Target: YbjN domain-containing protein, from a Burkholderiaceae bacterium.

Target sequence: MFAGNMLEIKMKNAIRTILLSLSFLATSPVLAAVPENAAEIKAHLEFMGYEVSYFKEHMLAKHPMHPNFVLGQHASGMIVTKPFKSNAAGKQNRAKLLDIANHLNAGALAVRYYIDNENDMVVEAFYPGSYNKQSFSLFIDAFNMMQKQLEVNLKQLSGYLE

Starting design, a 68-residue minibinder: MRDKFSKIALFLFDKLGDDFDVAEAIDEMSDDPSAYDEVREYIYENASDDDLEDLLDLLAEFEAENFD

Co-folded model of the target and the binder:
């Protein structure tokens, strides 16, 4: 009678020790958190000719003919961002950069232009919802149309951007 | 950009070419200090004179943001 109770107590204590050990191991951050669909998105971009590198929770995408960009998860979708570094004149003339961004936005359909806190120009687009092969291709193609806006405005932009 | 760390990374990625080892080193720089030395050596050996100072400054800024 007493021997049965002592064995049960010893088993319960051993189970607690095992469970605590398993909980500690289960909470270990062994793998980096990869966004849902990251492997599919990377493979899709590579199919489109991009070289893709992971960077924390983002992807860096490089292409010989299209703008390079950063892709990150945002809410239920994605944000694609291309920063343009300002030269010395641009760094010293935020008001002019804002005026240029307004002109670009007036002609933009799929992207927005803004001047960040470092006085660099940023082009950004939001992909709403989960990754879909067909809509994602259209989204990247639409983002890349910003290149034509930059070409049309090259004379003004070249005075302020690198 | 709201994420200054990834902005600096993309500026470096834009300038360092498409050498796979360099791209992998940029990917690893958040976790491995030796990746910085590899990228720094690559910059010294491969960057144009016009780009050298800017690339070294970007790398230093990236390192400061990563380890801050």
């Amino acid at each position: 009678m007493f021997a049965g109770n002592m064995l049960e107590i010893k088993m319960k204590n051993a189970i607690r020790t095992i469970l605590l050990s398993l909980s500690f191991l289960a909470t270990s951050p062994v793998l980096a958190a990869v966004p849902e669909n990251a492997a599919e998105i990377k493979a899709h971009l590579e199919f489109m000719g991009y070289e893709v590198s992971y960077f924390k929770e983002h992807m860096l995408a490089k292409h010989p003919m299209h703008p390079n960009f950063v892709l990150g998860q945002h809410a239920s979708g994605m944000i694609v961002t291309k920063p343009f570094k300002s030269n010395a004149a641009g760094k010293q003339n935020r008001a002019k950069l804002l005026d240029i961004a307004n002109h670009l936005n007036a002609g933009a359909l799929a992207v927005r232009y803004y001047i960040d806190n470092e006085n660099d120009m940023v082009v950004e687009a939001f992909y709403p919802g989960s990754y879909n092969k067909q809509s994602f291709s259209l989204f990247i193609d639409a983002f890349n149309m910003m290149q034509k806006q930059l070409e049309v405005n090259l004379k003004q932009l070249s005075g302020y951007l690198e | 950009m709201r994420d200054k760390f990834s902005k600096i990374a993309l500026f470096l990625f834009d300038k360092l070419g498409d050498d796979f080892d360099v791209a992998e080193a940029i990917d690893e720089m958040s976790d491995d200090p030796s990746a910085y030395d590899e990228v720094r050596e690559y910059i010294y050996e491969n960057a144009s004179d016009d780009d050298l100072e800017d690339l070294l400054d970007l790398l230093a800024e990236f390192e400061a943001e990563n380890f801050d």

The structures here are computed, and so is every effect on binding: these are presumably reasonable guesses from a structure prediction model, and nothing has been measured.

## Phe11Pro, Asp14Asn and Asp54Trp

The first design makes three edits to the starting binder: Phe11Pro, Asp14Asn and Asp54Trp. The predicted effect is strongly negative, so the starting design remains the current lead. In that lead, binder Phe11 lies against target Pro83, Phe84 and Lys85, while binder Asp14 hydrogen-bonds to target Asn68 and forms a salt bridge with target Lys82. Binder Asp54, on the fourth helix, sits near target Glu162, another acid. The variant's binding mode is too uncertain to give new contacts. Proline disrupts helices, and position 11 is inside the first one, which may be part of the problem.

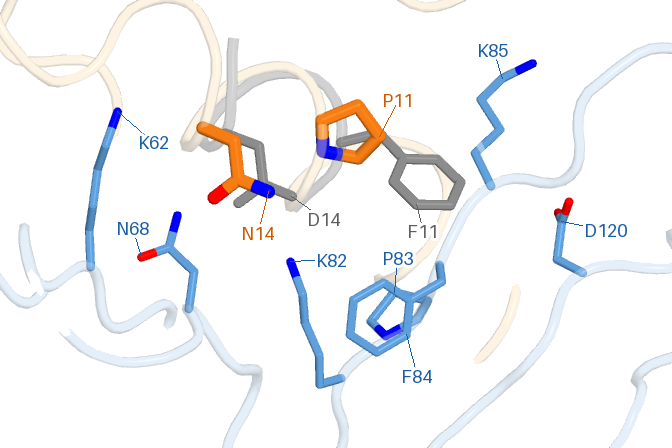
Close-up of Phe11Pro and Asp14Asn, with the variant laid onto the earlier design's pose: old side chains gray, new ones orange, and target residues, including Asn68, Lys82, Pro83 and Phe84, blue. Only one of the repeated predictions is pictured each time, with dashes for its possible hydrogen bonds; the text follows the consensus of the predictions, so the two can differ.

## Ala9Asp and Phe13Tyr

This design combines Ala9Asp and Phe13Tyr, both on the binder's first helix. It is a poorer predicted binder than the current lead, which stays in place. The local contacts look reasonable: Asp9 still touches target Phe55 and adds a salt bridge with target Lys56, and Tyr13 keeps Leu60 and Lys62 while reaching Asn68. However, the whole binder shifts, and binder Lys4 loses its contact and salt bridge with target Glu118. That lost charge pairing may outweigh the one gained at Lys56.

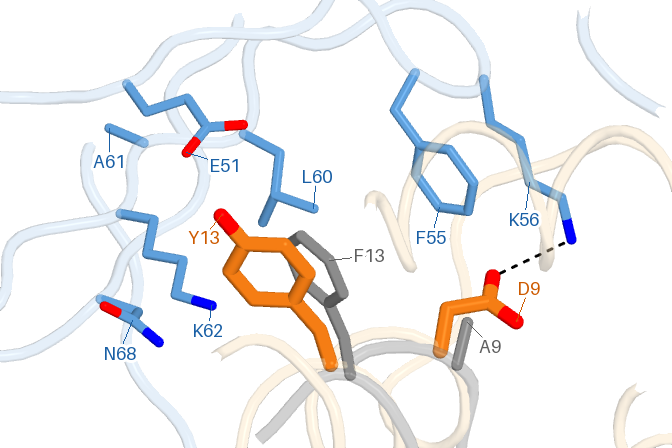
Close-up of Ala9Asp and Phe13Tyr, with the old binder laid onto the new pose, near target Phe55, Lys56, Leu60, Lys62 and Asn68.

## Lys7Tyr, Phe11Gln and Ser30Tyr

Here the edits are Lys7Tyr, Phe11Gln and Ser30Tyr. Predicted affinity decreases, and the starting design is still the current lead. Its Lys7 rests on target Pro83 and forms salt bridges with three target acids, Asp116, Glu118 and Asp120. Its Phe11 covers Pro83, Phe84 and Lys85, and its Ser30, on the second helix, is only marginally in contact with Lys56. No reliable new contacts can be read from the model. Tyrosine carries no positive charge to offer the acidic cluster, a likely cost of the edit at position 7.

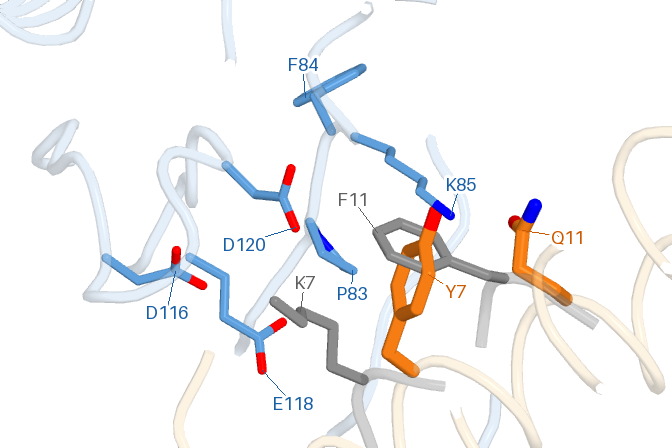
Close-up of Lys7Tyr and Phe11Gln beside target Pro83, Phe84, Lys85, Asp116, Glu118 and Asp120.

## Leu10Pro and Phe11Asn

Two neighboring residues change: Leu10Pro and Phe11Asn. The predicted effect is negative, and large, so neither edit is kept. In the current lead, binder Leu10 fills a patch made by target Asn68, Phe69, Val70 and Pro83, and Phe11 continues that cover over Pro83, Phe84 and Lys85. The model does not settle on a trustworthy placement for the variant. Both edits remove greasy side chains from a largely nonpolar patch, which probably hurts, though their separate shares are unknown.

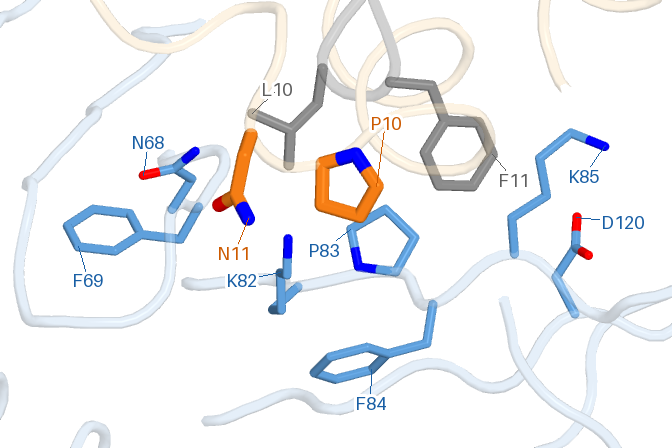
Close-up of Leu10Pro and Phe11Asn, with the variant laid onto the earlier design's pose, around target Asn68, Phe69, Pro83, Phe84 and Lys85.

## Met1Lys, Lys4Arg and Asp18Val

This design carries Met1Lys, Lys4Arg and Asp18Val. It is a poorer predicted binder, and the current lead is unchanged. Before the edits, binder Met1 touches target Val70, Thr81, Pro83 and Val122, and its backbone hydrogen-bonds to Asp116. Lys1 loses all of these and ends up near target Arg112, a like charge. Arg4 keeps the contact and salt bridge with Glu118, while Val18 leaves the neighborhood of acidic Glu51 and gains a backbone hydrogen bond to Lys62. The clearest loss is at position 1, where a charged side chain probably suits the nonpolar surface less well.

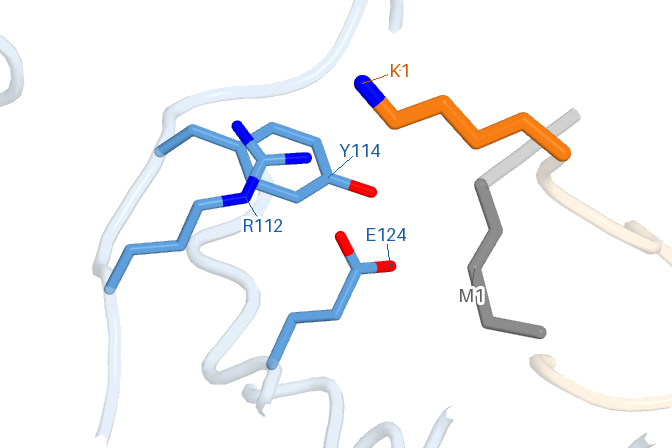
Close-up of Met1Lys, with the old binder laid onto the new pose, near target Arg112, Tyr114 and Glu124.

## Ala9Ile, Asp14Pro and Ile26Pro

The edits are Ala9Ile, Asp14Pro and Ile26Pro. Predicted affinity decreases sharply, and the starting design stays the current lead. Binder Ala9 is a small residue against target Phe55, Asp14 makes the polar link to Asn68 and Lys82, and Ile26, on the second helix, only grazes Phe55. The new contacts cannot be read with confidence. With a proline placed in each of two helices, disruption of the binder's own fold is a plausible cause.

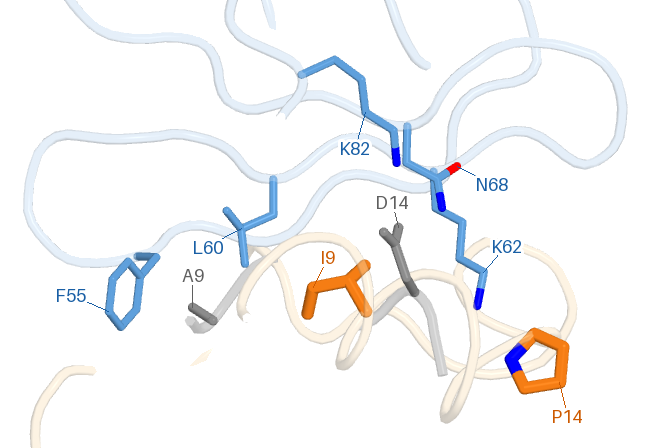
Close-up of Ala9Ile and Asp14Pro, with the variant laid onto the earlier design's pose, near target Phe55, Leu60, Lys62, Asn68 and Lys82.

## Asp3Arg and Phe20Lys

This pair is Asp3Arg and Phe20Lys. The result is a poorer predicted binder, so both edits are dropped. Neither position does much in the current lead: binder Asp3 has only slight contact with target His58, and Phe20 has no lasting contact with the target. The variant's pose is uncertain, and the contacts do not explain the drop.

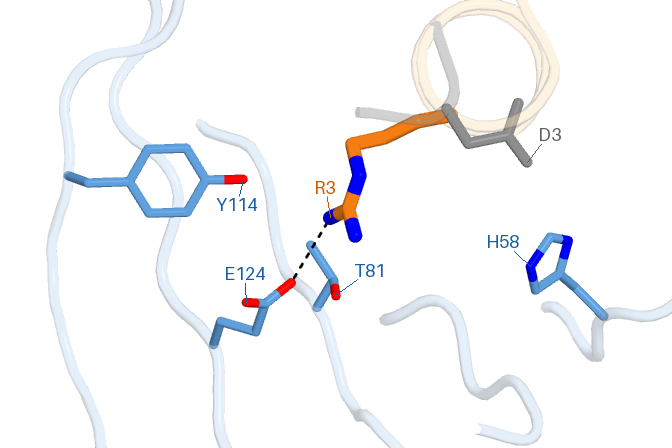
Close-up of Asp3Arg, with target His58, Thr81, Tyr114 and Glu124.

## Leu10Lys, Phe13Arg and Asp54Ser

Now Leu10Lys, Phe13Arg and Asp54Ser are made together. The predicted effect is strongly negative, and the starting design remains the current lead. Binder Leu10 had covered target Asn68, Phe69, Val70 and Pro83, and binder Phe13 had covered Leu60 and Lys62. Asp54 had only a like-charged neighbor, Glu162. Replacement contacts are not dependable. Two positive side chains now take the place of two greasy ones, and target Lys62 and Lys82 are close by, so charge repulsion may add to the lost nonpolar contact.

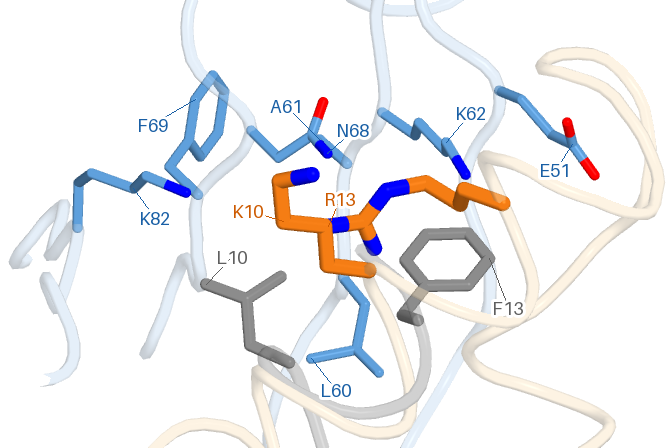
Close-up of Leu10Lys and Phe13Arg, with the variant laid onto the earlier design's pose, near target Leu60, Lys62, Asn68, Phe69 and Lys82.

## Ser6Leu and Leu10Phe

This design has Ser6Leu and Leu10Phe, both on the first helix. It is a much better predicted binder and becomes the current lead, carrying both edits forward. Binder Ser6 had been only loosely near target Phe55, His58 and Val70; Leu6 makes firm contact with all three. Phe10 keeps the contacts Leu10 had with Asn68, Phe69, Val70 and Pro83, and adds Lys82. Elsewhere, binder Phe13 gains Ala61 and binder Ala23 gains Ser53, although Lys4 loses its salt bridge with Glu118. The extra nonpolar surface probably helps, but the two edits came together and cannot be ranked.

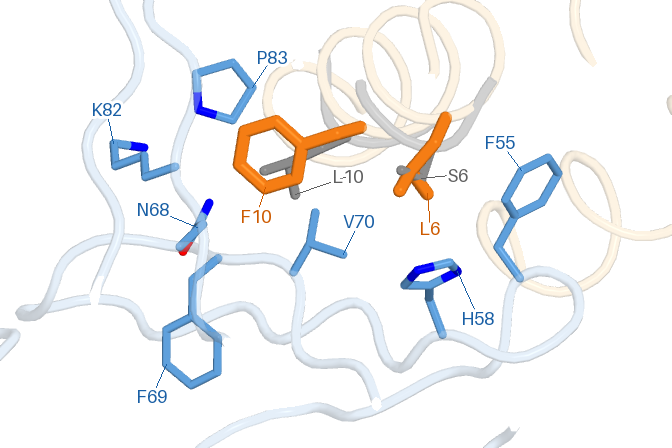
Close-up of Ser6Leu and Leu10Phe against target Phe55, His58, Asn68, Phe69, Val70, Lys82 and Pro83.

## Lys4Tyr and Phe13Arg

On the new lead, the edits are Lys4Tyr and Phe13Arg. Predicted affinity falls by a wide margin, and the current lead holds. There, binder Lys4 touches target Glu118, while Phe13 lies on Leu60, Ala61 and Lys62 and its backbone hydrogen-bonds to Lys62. The model gives no dependable contacts for the replacements. Arginine at position 13 would put a positive charge near target Lys62, a probable mismatch.

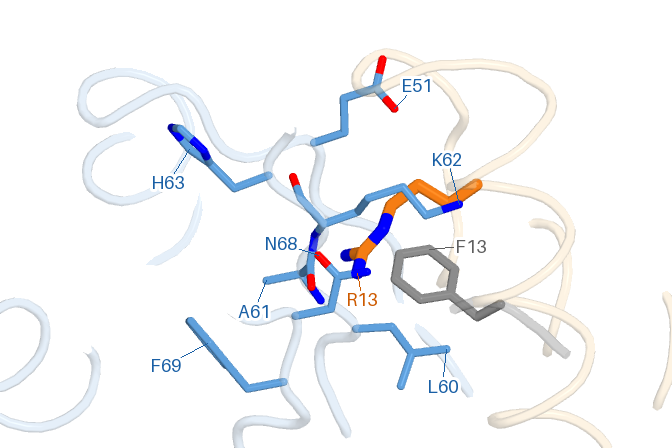
Close-up of Phe13Arg, with the variant laid onto the earlier design's pose, near target Glu51, Leu60, Ala61, Lys62 and Asn68.

## Phe5Arg, Asp14Glu and Phe20Glu

The three edits are Phe5Arg, Asp14Glu and Phe20Glu. The predicted effect is positive, and all three join the current lead. Binder Arg5 still touches target Phe55, though it sits near like-charged Lys56. Glu14 keeps Asp14's hydrogen bond to Asn68 and salt bridge with Lys82, and its longer side chain also rests on Asn68. Residue 20 has no steady target contact before or after. Phe13 gains Glu51 and Ser53, and Lys4 regains its salt bridge with Glu118, while the Leu16 backbone loses its hydrogen bond to Lys62. The fuller contact at position 14 may contribute, but nothing separates the three edits.

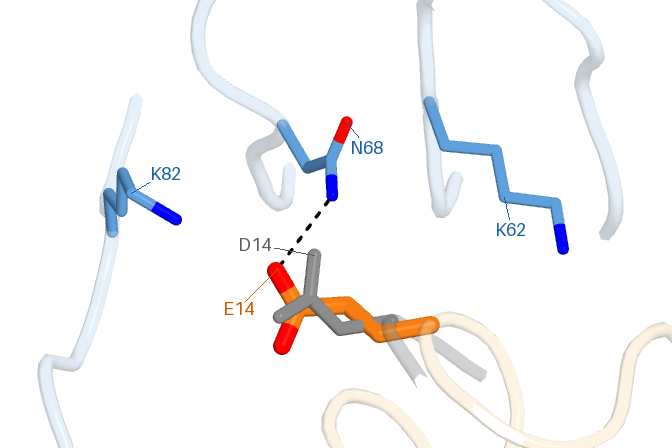
Close-up of Asp14Glu beside target Lys62, Asn68 and Lys82.

## Lys7Gln, Ala9Arg and Glu14Gln

This design makes Lys7Gln, Ala9Arg and Glu14Gln. It is a far poorer predicted binder, and the current lead is kept. Gln7 loses Pro83 and all three salt bridges with target Asp116, Glu118 and Asp120. Gln14 keeps Asn68 but loses the salt bridge with Lys82, while its backbone gains a hydrogen bond to Lys62. Arg9 actually gains contacts, with a hydrogen bond to Ser53 and new contact with Leu60. Binder Met1 also loses its backbone hydrogen bonds to Tyr114 and Asp116. Neutral glutamine cannot replace the lost charge pairs, which is the likeliest reason for the drop.

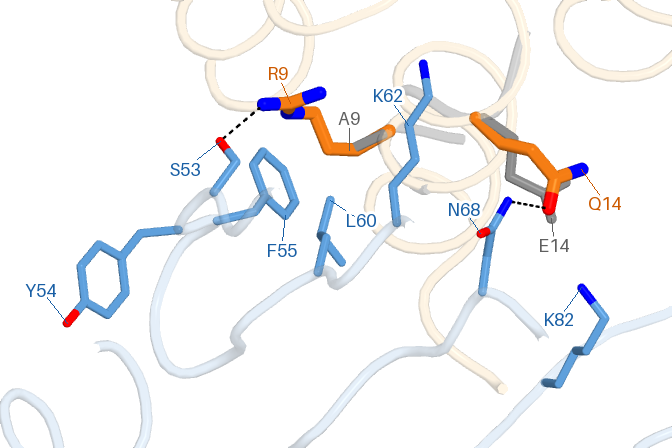
Close-up of Ala9Arg and Glu14Gln, with the old binder laid onto the new pose, near target Ser53, Phe55, Leu60, Lys62, Asn68 and Lys82.

## Lys7Glu, Glu14Pro and Glu61Tyr

Next come Lys7Glu, Glu14Pro and Glu61Tyr. The predicted effect is negative and large, so the current lead stands. In it, binder Lys7 pairs with three target acids, Glu14 pairs with Lys82, and Glu61, on the fourth helix, pairs with Lys91 while lying near Asp120. The variant's own contacts remain unclear. Glu7 would face Asp116, Glu118 and Asp120 with the same charge, so repulsion is a reasonable suspect alongside the proline.

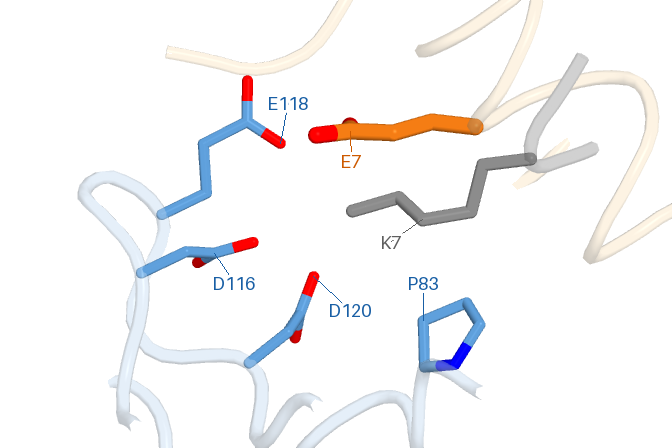
Close-up of Lys7Glu facing target Pro83, Asp116, Glu118 and Asp120.

## Met1Trp, Phe10Lys and Phe11Met

The edits are Met1Trp, Phe10Lys and Phe11Met. Predicted affinity again decreases by a large amount, and none is adopted. The current lead has Met1 on target Thr81 and Pro83, with backbone hydrogen bonds to Tyr114 and Asp116; Phe10 on Asn68, Phe69, Val70 and Pro83; and Phe11 on Pro83 and Lys85. The replacement contacts are unresolved. Trp1 and Met11 are still nonpolar, so lysine in the greasy patch at position 10 looks the most suspect, though no variant isolates it.

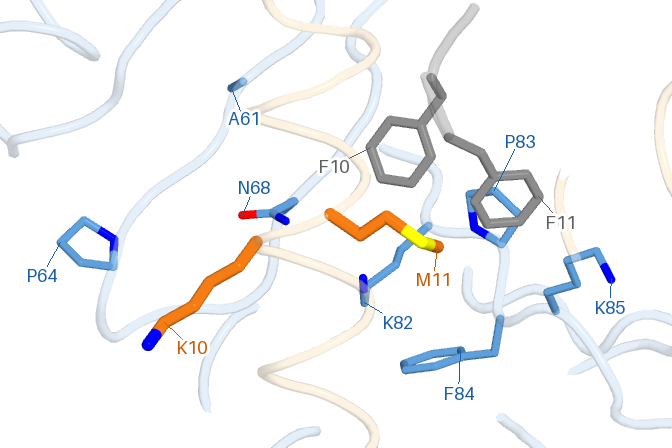
Close-up of Phe10Lys and Phe11Met, with the variant laid onto the earlier design's pose, near target Asn68, Lys82, Pro83, Phe84 and Lys85.

## Met1Lys, Lys7Ala and Leu58Ile

This design has Met1Lys, Lys7Ala and Leu58Ile. It is a much poorer predicted binder than the current lead, which continues unchanged. Met1 and Lys7 hold neighboring parts of the target, with Lys7 supplying the salt bridges to Asp116, Glu118 and Asp120. Binder Leu58, on the fourth helix, rests on Lys85. No firm contacts emerge for the variant. Alanine is short and uncharged, so losing those salt bridges probably matters.

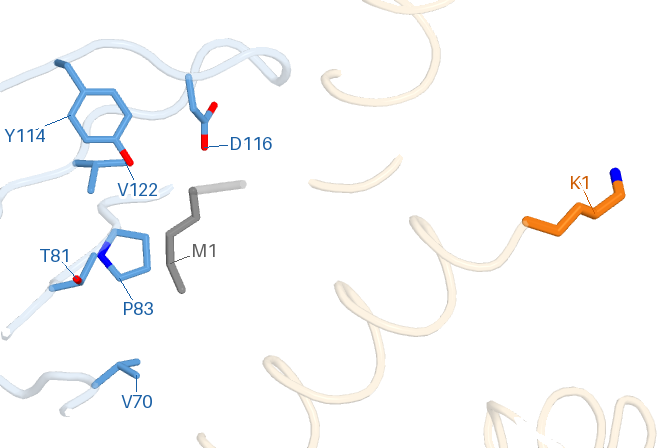
Close-up of Met1Lys, with the variant laid onto the earlier design's pose, near target Val70, Thr81, Pro83, Tyr114, Asp116 and Val122.

## Arg5Tyr, Phe13Leu and Asp54Asn

Here the edits are Arg5Tyr, Phe13Leu and Asp54Asn. The predicted effect is negative, and the current lead keeps its place. Tyr5 still touches target Phe55 and no longer crowds Lys56 with like charge. Leu13 keeps Leu60 and the backbone hydrogen bond to Lys62 and gains Phe55, but loses contact with Glu51, Ser53, Ala61 and the Lys62 side chain. Asn54 loses Glu162, and binder Glu61 loses its salt bridge with Lys91. Leucine's smaller size may explain the thinner coverage at position 13.

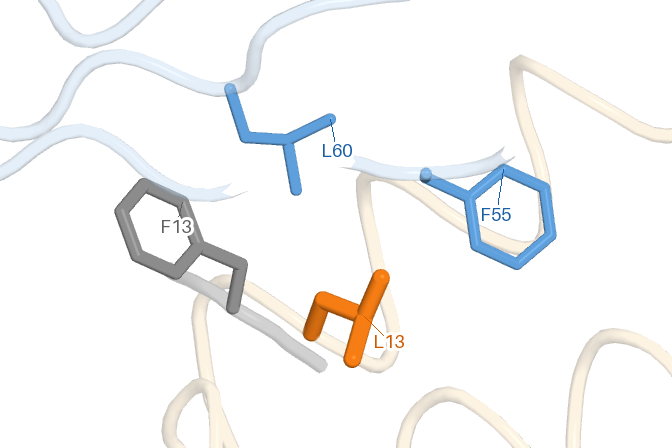
Close-up of Phe13Leu, with the old binder laid onto the new pose, beside target Phe55 and Leu60.

## Lys4Tyr and Phe13His

This pair is Lys4Tyr and Phe13His. It gives a poorer predicted binder, so the current lead survives. Tyr4 still touches target Glu118 but cannot form the salt bridge Lys4 made. His13 gains a hydrogen bond to Ser53 and keeps Leu60, Lys62 and the backbone hydrogen bond, yet loses Glu51 and Ala61. Binder Arg5 also loses Phe55. The missing positive charge opposite Glu118 may be part of the cost.

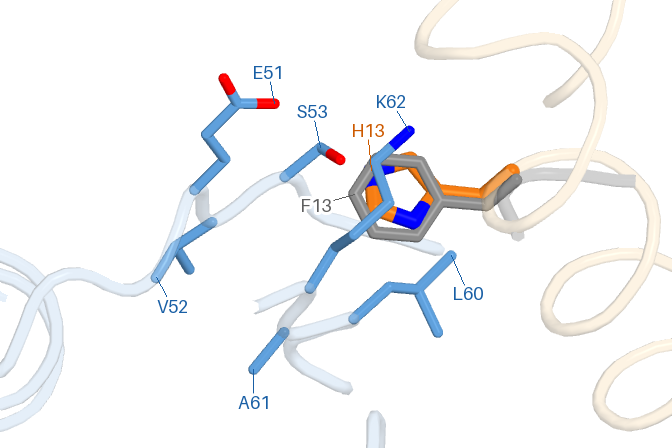
Close-up of Phe13His near target Glu51, Ser53, Leu60, Ala61 and Lys62.

## Ala23Tyr, Asp54Glu and Glu61Arg

The edits are Ala23Tyr, Asp54Glu and Glu61Arg. Predicted affinity increases, and all three enter the current lead. Binder Ala23 had only a faint contact with target Phe55; Tyr23 covers Tyr54, Phe55 and Leu60. Glu54 stays near like-charged Glu162 but now reaches Lys85. Arg61 gives up the salt bridge with Lys91 and forms new ones with Glu118 and Asp120, despite having Lys85 nearby. Binder Asp57 also pairs with Lys85. The larger aromatic contact and the better charge match at position 61 both plausibly help, but their shares are unknown.

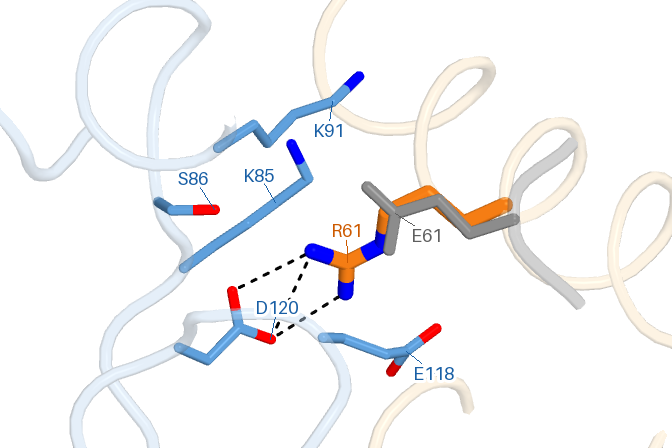
Close-up of Glu61Arg near target Lys85, Lys91, Glu118 and Asp120.

## The best design

The last design is the best overall, and its predicted binding is far better than the starting binder's. It carries Phe5Arg, Ser6Leu, Leu10Phe, Asp14Glu, Phe20Glu, Ala23Tyr, Asp54Glu and Glu61Arg.

Final sequence: MRDKRLKIAFFLFEKLGDDEDVYEAIDEMSDDPSAYDEVREYIYENASDDDLEELLDLLARFEAENFD

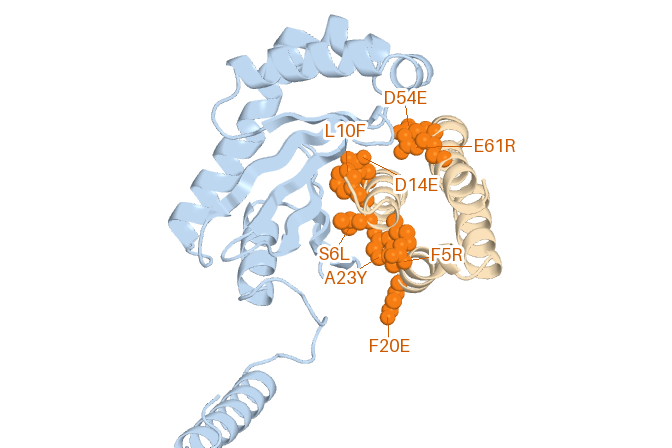
The whole final complex, with the target pale blue, the binder pale orange, and side chains that differ from the start shown as orange spheres.

## What this target wants from a binder

The predictions favor a first helix that is greasy in the middle and charged where the target offers a partner. Every design combined edits, so these lessons are tendencies rather than proven single effects.

Position 10 favors a large nonpolar side chain, with phenylalanine in the best design, against target Phe69, Val70 and Pro83; both designs with lysine there fare much worse. Leucine at 6 extends this surface. Phenylalanine looks best kept at 13, since designs with tyrosine, leucine, histidine or arginine there all lose ground. Phe11 and Met1 also look worth keeping, as no design that replaces either one improves.

Lysine at 7 suits the target's acidic cluster of Asp116, Glu118 and Asp120; tyrosine, glutamine, glutamate and alanine all appear in poorer designs. Arginine at 61 adds a second positive partner for Glu118 and Asp120. An acid at 14, preferably glutamate, answers target Lys82 and Asn68. On the second helix, tyrosine at 23 offers useful aromatic cover for Tyr54, Phe55 and Leu60.

The predictions advise against proline inside the helices: every design containing one does much worse. They also warn against a positive charge in the greasy patch, or a negative one facing the acidic cluster. An added local contact is not enough if the binder shifts and loses others.